Student: The target is an acyl carrier protein from Acidobacteriota: MSESVSPEVLTRVLRTLAETQKLPFEQVTPEATFEQLNIDSLDGINILFALENEFDINIPDESARLVRNVRQLAEGVQKLINEKPAPAA

The starting binder is a nanobody, numbered sequentially along its chain: QVQLVESGGGLVQPGGRLRLSCAASGFFSRIELMQWYRQSPGTERELVAAIVVAYDYADYGDSVKGRFTISRDNAKTTVYLEMNSLKPEDTATYYCSARVRRSEYWGRGTQVTVSS

Modelled complex:
């Protein structure tokens, strides 16, 4: 499977970011940088917590620091989802 | 109130083409994601195609890549599935779904049968 983010994951990341930052959904684009969206360090922490809850994942601080735009954030989330153990039966 | 209606299904020969439509009505917020799923008797539901409505960002199930295309008309809140080079294995009920603000809605489905 490609490392590309699925449309479903991307949509959920965009929605989560828009809700956490109280931005219109259409303003949060995959190519938007956190600087363009006026996301500071505290905003970033809140976004990561929201994503961890949305996807039931753990986002390491090191991985988060490498992310510069929404697409990279969504790709990172997809990678973490792909790395989750399969749920027990 | 909120409704998704699929249309365009039917009987077609192998190698043929069909265009499915999914008309959305009654939504108070912009639809964020539209998807097509399909299900044959005795099988699990399979993702066919998905599109992030705000962008031209789509992806497809492996079995239909290169043959199927998803597109949208925001002005009419309609999503299409162009199906080319149809195979008997594509025979299924095709369902449209829409995601709006974390809620998911489904249509009733439309039957596609590919048979000689």
């Amino acid at each position: 499977m490609s490392e590309s983010v699925s449309p479903e994951v991307l949509t959920r990341v965009l929605r989560t970011l828009a809700e956490t930052q109280k931005l219109p959904f259409e303003q949060v684009t995959p190519e938007a940088t956190f600087e363009q969206l006026n996301i500071d360090s505290l905003d970033g922490i809140n976004i990561l917590f929201a994503l961890e809850n949305e996807f039931d994942i753990n986002i390491p601080d090191e991985s988060a620091r490498l992310v510069r735009n929404v697409r990279q954030l969504a790709e990172g989330v997809q990678k973490l989802i792909n790395e989750k153990p399969a749920p027990a039966a | 109130q909120v409704q998704l209606v699929e249309s365009g299904g039917g009987l077609v020969q192998p190698g043929g083409r069909l265009r499915l439509s999914c008309a959305a009505s009654g939504f108070f917020s912009r639809i964020e994601l539209m998807q097509w799923y399909r299900q044959s008797p005795g099988t699990e539901r399979e993702l066919v195609a998905a599109i992030v409505v705000a962008y031209d960002y789509a992806d497809y199930g492996d079995s239909v890549k290169g043959r199927f295309t998803i597109s949208r008309d925001n002005a009419k809140t309609t999503v299409y599935l162009e199906m080319n080079s149809l195979k008997p294995e594509d025979t299924a009920t095709y369902y449209c779904s829409a995601r709006v603000r974390r809620s998911e809605y489904w249509g009733r489905g439309t039957q596609v049968t590919v048979s000689s």

Where do they meet?

Tutor: At a largely helical site, including the target's Pro7, Leu10, Arg15, Glu19 and Phe25, plus neighbouring loops. Every structure and binding outcome here comes from computation rather than experiment.

Student: Round one changes the binder's valine 52 to phenylalanine, in CDR2, against target Pro7. Is it likely to gain or lose affinity?

Tutor: Likely to lose a great deal. No reliable pose emerges, perhaps because the ring needs too much room.

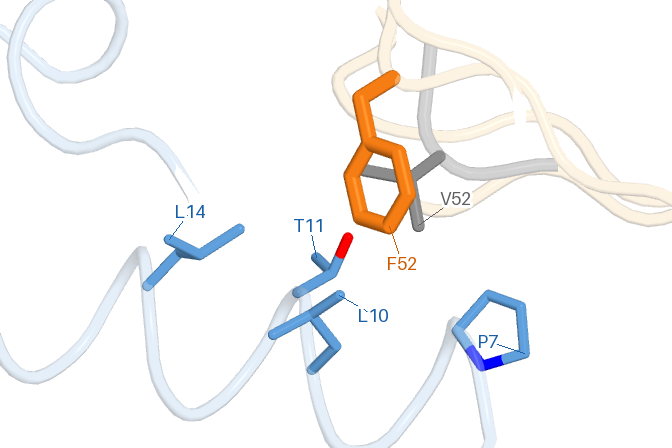
Valine 52 to phenylalanine near target Pro7 and Leu10, with the old side chain gray, the new orange and target residues blue. These views use one predicted model apiece and draw its polar contacts as dashes; the text counts only contacts that most of the models share.

Student: Round two changes glutamate 32 to methionine, valine 52 to leucine, tyrosine 55 to phenylalanine and arginine 101 to phenylalanine. Their target contacts include Arg15, Pro7, the Val28 backbone and Arg15 again, respectively. Does binding go down?

Tutor: Yes, predicted binding drops sharply, with no dependable pose. Losing a salt bridge and a hydrogen-bonding hydroxyl may contribute.

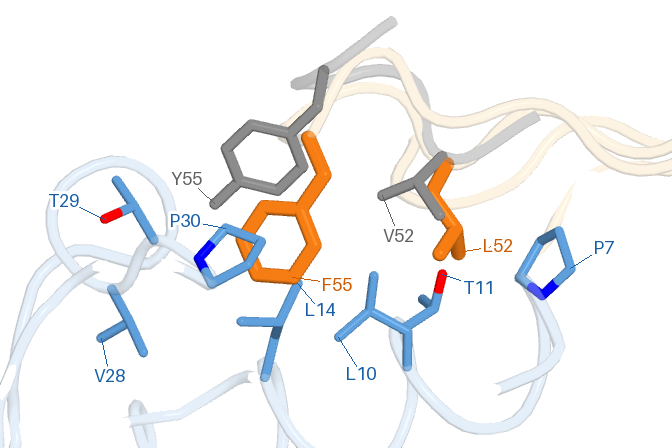
Tyrosine 55 to phenylalanine and valine 52 to leucine, overlaid on the earlier pose near target Pro7 and Val28.

Student: Round three changes tyrosine 57 to methionine. This CDR2 tyrosine lies against target Val5, Pro7 and Leu10, hydrogen-bonding to Val5's backbone. Would I regret ordering it?

Tutor: Probably; predicted binding is far worse. The placement becomes uncertain, plausibly because methionine supplies neither the flat ring nor the hydroxyl.

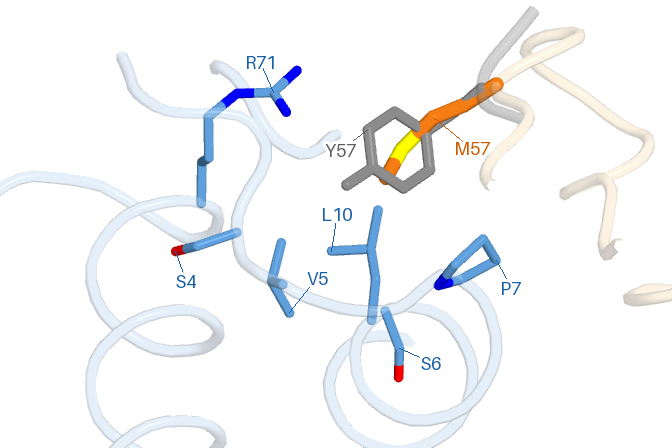
Tyrosine 57 to methionine beside target Val5, Pro7 and Leu10.

Student: Round four changes glutamate 32 to glutamine, tyrosine 57 to aspartate and arginine 99 to threonine, replacing partners of target Arg15, Val5 and Glu54, respectively. Gain or loss?

Tutor: Likely a large loss, without a convincing complex. Salt bridges and aromatic packing are removed together, so the cause is unresolved.

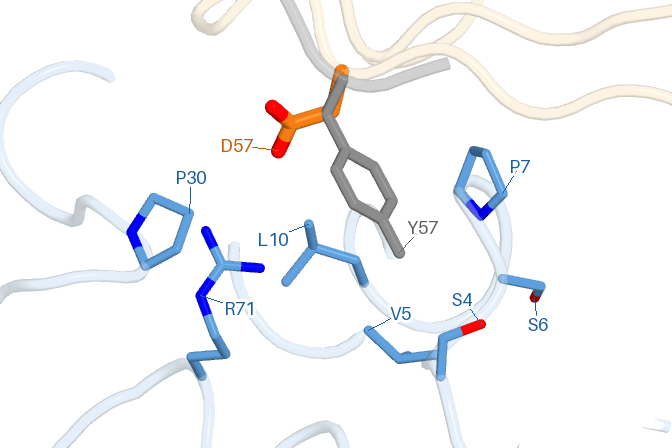
Tyrosine 57 to aspartate, overlaid on the earlier pose near target Val5 and Pro7.

Student: Round five changes glutamate 32 to tryptophan. This CDR1 glutamate pairs with target Arg15 and touches Phe25. Does binding fall?

Tutor: Yes, steeply in the prediction, and the pose is unsettled. Lost charge pairing or added bulk could explain it.

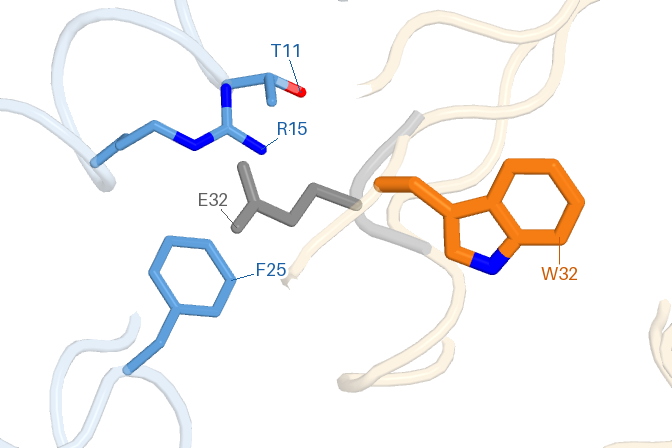
Glutamate 32 to tryptophan beside target Arg15 and Phe25.

Student: Round six changes arginine 102 to tyrosine. This CDR3 arginine hydrogen-bonds to target Thr16 and forms salt bridges with Glu19 and Glu54. Would I regret it?

Tutor: No, predicted binding improves, making this the best design so far. Tyr102 rests against target Arg15 and Glu19, while binder Arg101 gains a salt bridge to Glu19. Less positive charge crowding near Arg15 may help.

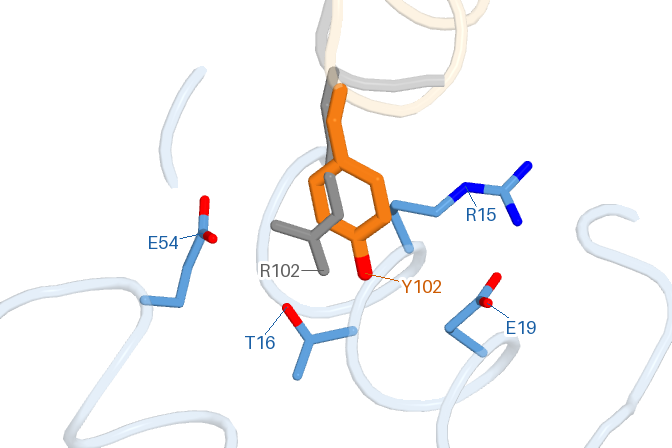
Arginine 102 to tyrosine among target Arg15, Thr16, Glu19 and Glu54.

Student: Keeping Tyr102, round seven changes glutamate 32 to tryptophan, alanine 50 to asparagine and tyrosine 55 to phenylalanine. The originals meet target Arg15, Pro7 and Val28, respectively. Is affinity gained or lost?

Tutor: Likely lost, heavily, with no trustworthy pose. The tryptophan is already unfavorable alone, so this says little about its companions.

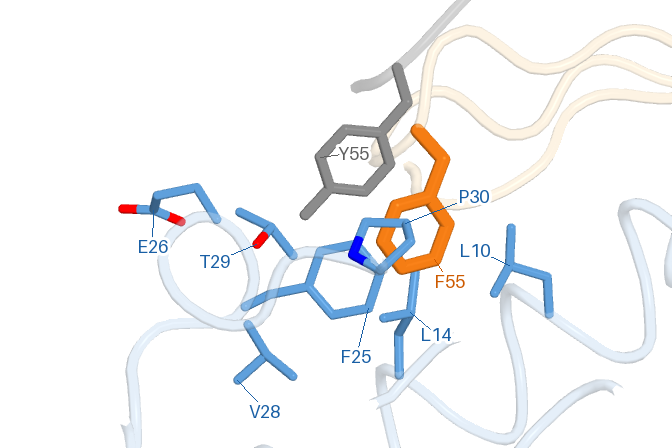
Tyrosine 55 to phenylalanine, overlaid on the earlier pose near target Leu14 and Val28.

Student: Round eight changes leucine 33 to methionine, tyrosine 55 to aspartate and tyrosine 57 to threonine. The CDR1 leucine touches target Pro7, Glu8 and Thr11; the tyrosines cover target Leu14 and Leu10. Does binding drop?

Tutor: Yes, modelled binding is far weaker and the placement doubtful. Removing both rings probably strips away hydrophobic packing.

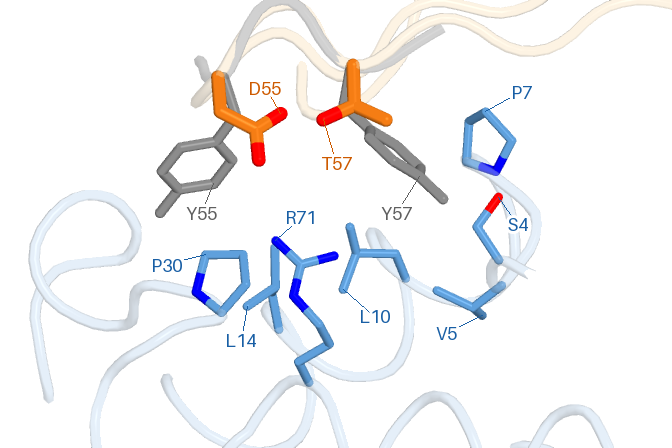
Tyrosine 57 to threonine and tyrosine 55 to aspartate, overlaid on the earlier pose near target Leu10 and Leu14.

Student: Round nine changes arginine 30 to leucine, leucine 33 to alanine, valine 52 to methionine and arginine 99 to tyrosine. The arginines pair with target Glu26 and Glu54; the others touch target Pro7. Would I regret this order?

Tutor: Probably; expected binding is much worse, with no clear pose. Disturbed packing around Pro7 is one possible cause.

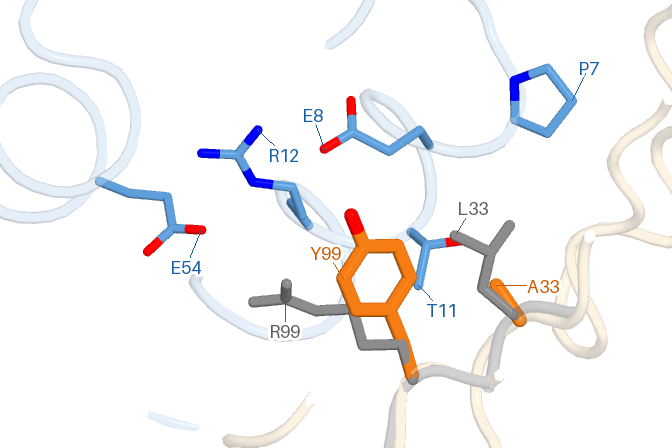
Arginine 99 to tyrosine and leucine 33 to alanine, overlaid on the earlier pose near target Pro7, Arg12 and Glu54.

Student: Round ten changes arginine 30 to leucine, methionine 34 to alanine and valine 100 to isoleucine. Only the CDR1 arginine has a steady target contact, its salt bridge with Glu26. Gain or loss?

Tutor: Likely a gain, and this becomes the best design so far. Leu30 lies against target Phe25, a reasonable hydrophobic match. Binder Ala34 and Ile100 make no lasting target contact, but might shape their loops, so credit cannot be assigned.

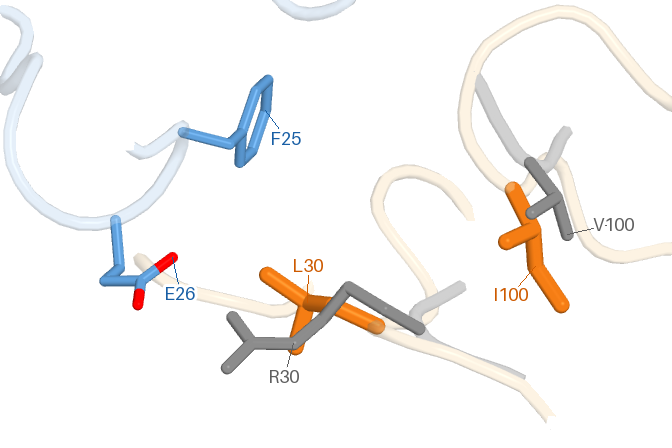
Arginine 30 to leucine and valine 100 to isoleucine, with target Phe25 and Glu26.

Student: From that design, round eleven changes arginine 99 to glutamate. This CDR3 arginine now just presses against the similarly charged target Arg12. Does binding go down?

Tutor: Yes, predicted binding falls greatly, and no reliable pose remains. The contacts don't explain it, since reversing the charge should relieve repulsion.

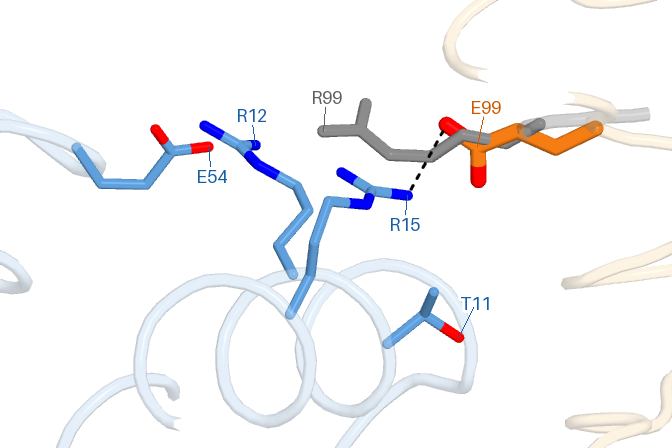
Arginine 99 to glutamate near target Arg12, Arg15 and Glu54.

Student: Round twelve changes alanine 54 to proline, arginine 99 to glutamate, arginine 101 to glycine and tyrosine 102 to arginine. The CDR2 alanine has no steady contact. Arg99 touches target Arg12, Arg101 and Tyr102 touch target Arg15, and Arg101 pairs with target Glu19. Would I regret ordering it?

Tutor: No, computed binding improves, and all four edits enter the best design so far. Target Arg15 gains a salt bridge from Glu99 and a hydrogen bond from Gly101's backbone. Arg102 pairs with target Glu19 and Glu54 again, though close to Arg15. Pro54 meets target Phe25, while Leu30 and Tyr55 add contacts with target Glu26. Glu99 alone is unfavorable, so its effect apparently depends on the accompanying edits.

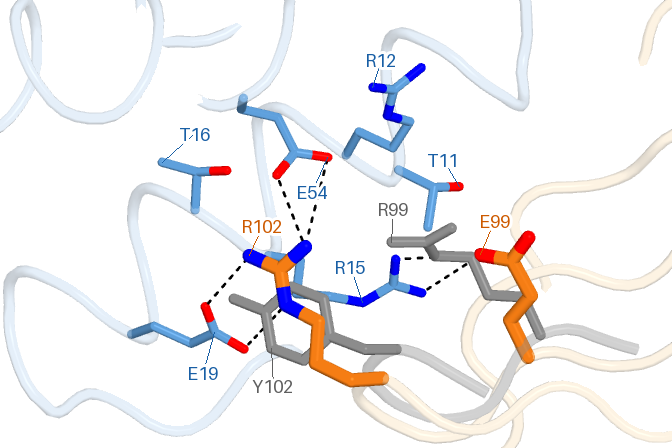
Tyrosine 102 to arginine and arginine 99 to glutamate near target Arg15, Glu19 and Glu54.

Student: Round thirteen changes glutamate 32 to phenylalanine, leucine 33 to phenylalanine, tyrosine 57 to leucine and glutamate 99 to glutamine. Both glutamates pair with target Arg15; the others touch target Pro7. Is affinity likely to rise or fall?

Tutor: Likely to fall a long way. The complex is uncertain, possibly because Arg15 loses its acidic partners while the packing also changes.

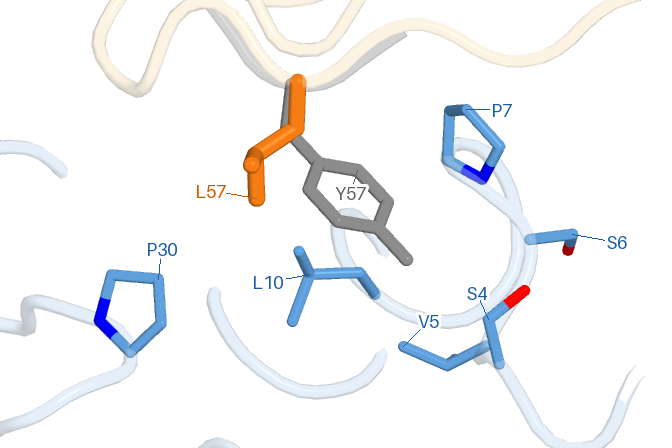
Tyrosine 57 to leucine, overlaid on the earlier pose near target Val5, Pro7 and Leu10.

Student: Round fourteen changes leucine 30 to phenylalanine, leucine 33 to valine and tyrosine 57 to isoleucine. The first touches target Phe25 and Glu26, the others target Pro7. Does binding weaken?

Tutor: Yes, severely in the prediction, with no settled pose. All the replacements are hydrophobic, suggesting that shape or the tyrosine's hydrogen bond matters too.

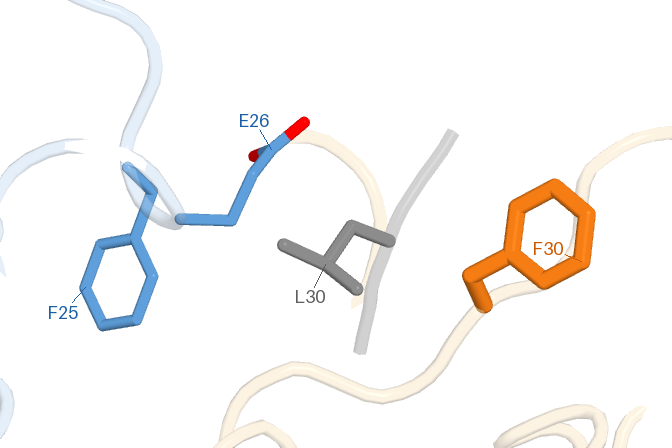
Leucine 30 to phenylalanine, overlaid on the earlier pose near target Phe25 and Glu26.

Student: Round fifteen changes leucine 33 to isoleucine, isoleucine 51 to leucine and proline 54 to tyrosine. Leu33 sits against target Pro7, Ile51 only grazes it, and Pro54 meets target Phe25. Would I regret these?

Tutor: Probably; predicted binding is far poorer and the pose unreliable. Altered branching at 33 or losing proline's rigidity could be responsible.

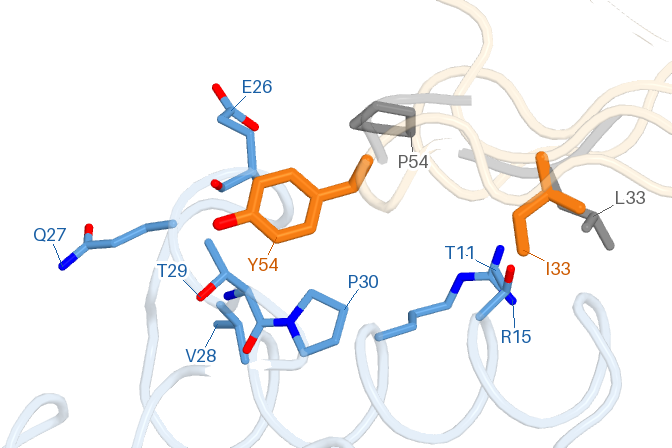
Leucine 33 to isoleucine and proline 54 to tyrosine, overlaid on the earlier pose near target Thr11 and Glu26.

Student: Round sixteen changes leucine 33 to valine, tyrosine 55 to methionine and glycine 101 to alanine. Leu33 touches target Pro7, Tyr55 hydrogen-bonds to the target backbone at Phe25, Glu26 and Val28, and Gly101 bonds to target Arg15. Gain or loss?

Tutor: Likely a large loss, with no credible placement. Methionine cannot reproduce tyrosine's hydrogen bonds, though any of the edits could contribute.

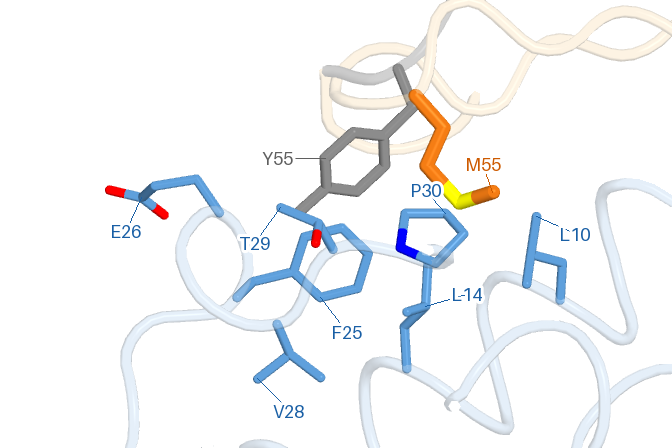
Tyrosine 55 to methionine, overlaid on the earlier pose near target Phe25, Glu26 and Val28.

Student: Round seventeen changes only isoleucine 51 to leucine, where CDR2 brushes target Pro7. Does binding go down?

Tutor: No, predicted binding stays about level, and the edit is not kept. Leucine's contact is equally marginal, which probably explains the tolerance.

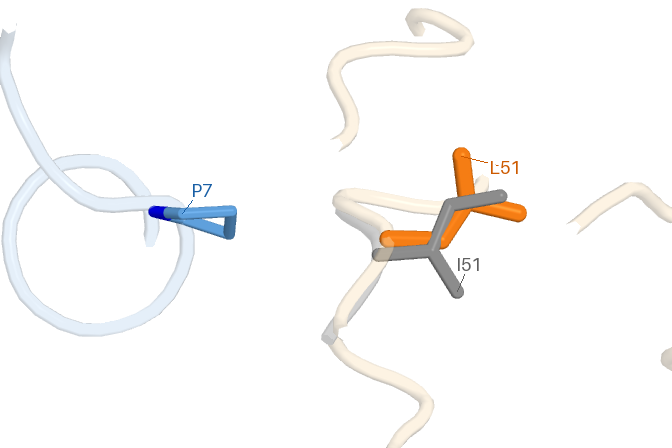
Isoleucine 51 to leucine beside target Pro7.

Student: Which design is best overall?

Tutor: The one from round twelve, predicted to bind far better than the start, with a confidently modelled interface: QVQLVESGGGLVQPGGRLRLSCAASGFFSLIELAQWYRQSPGTERELVAAIVVPYDYADYGDSVKGRFTISRDNAKTTVYLEMNSLKPEDTATYYCSAEIGRSEYWGRGTQVTVSS

It carries Leu30, Ala34, Pro54, Glu99, Ile100 and Gly101, with Arg102 restored.

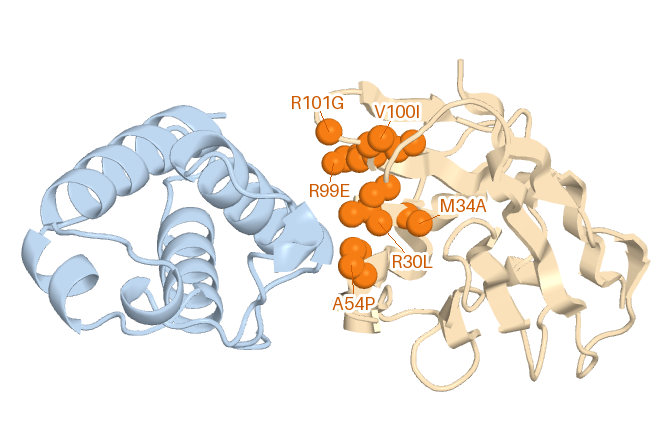
The final complex, with the target pale blue, the binder pale orange and side chains that differ from the start as orange spheres.

Student: What does this target want from a binder?

Tutor: The predictions favor close packing around target Pro7, with leucine at binder position 33, compact residues at 50 and 52, and tyrosine at 57. Binder Tyr55 and Tyr57 combine ring packing with hydrogen bonds to the target backbone, while nonpolar Leu30 and Pro54 cover target Phe25.

They also favor placed charges: binder Glu32 facing target Arg15, joined by Glu99 when its companion edits are present, and binder Arg102 facing target Glu19 and Glu54, although tyrosine does better there in the starting loop.

They argue against large aromatics at 32 or 52, replacing Tyr57, and reversing the charge at 99 alone. Keeping Leu33 and Tyr55 also looks prudent, though that evidence comes only from combined edits.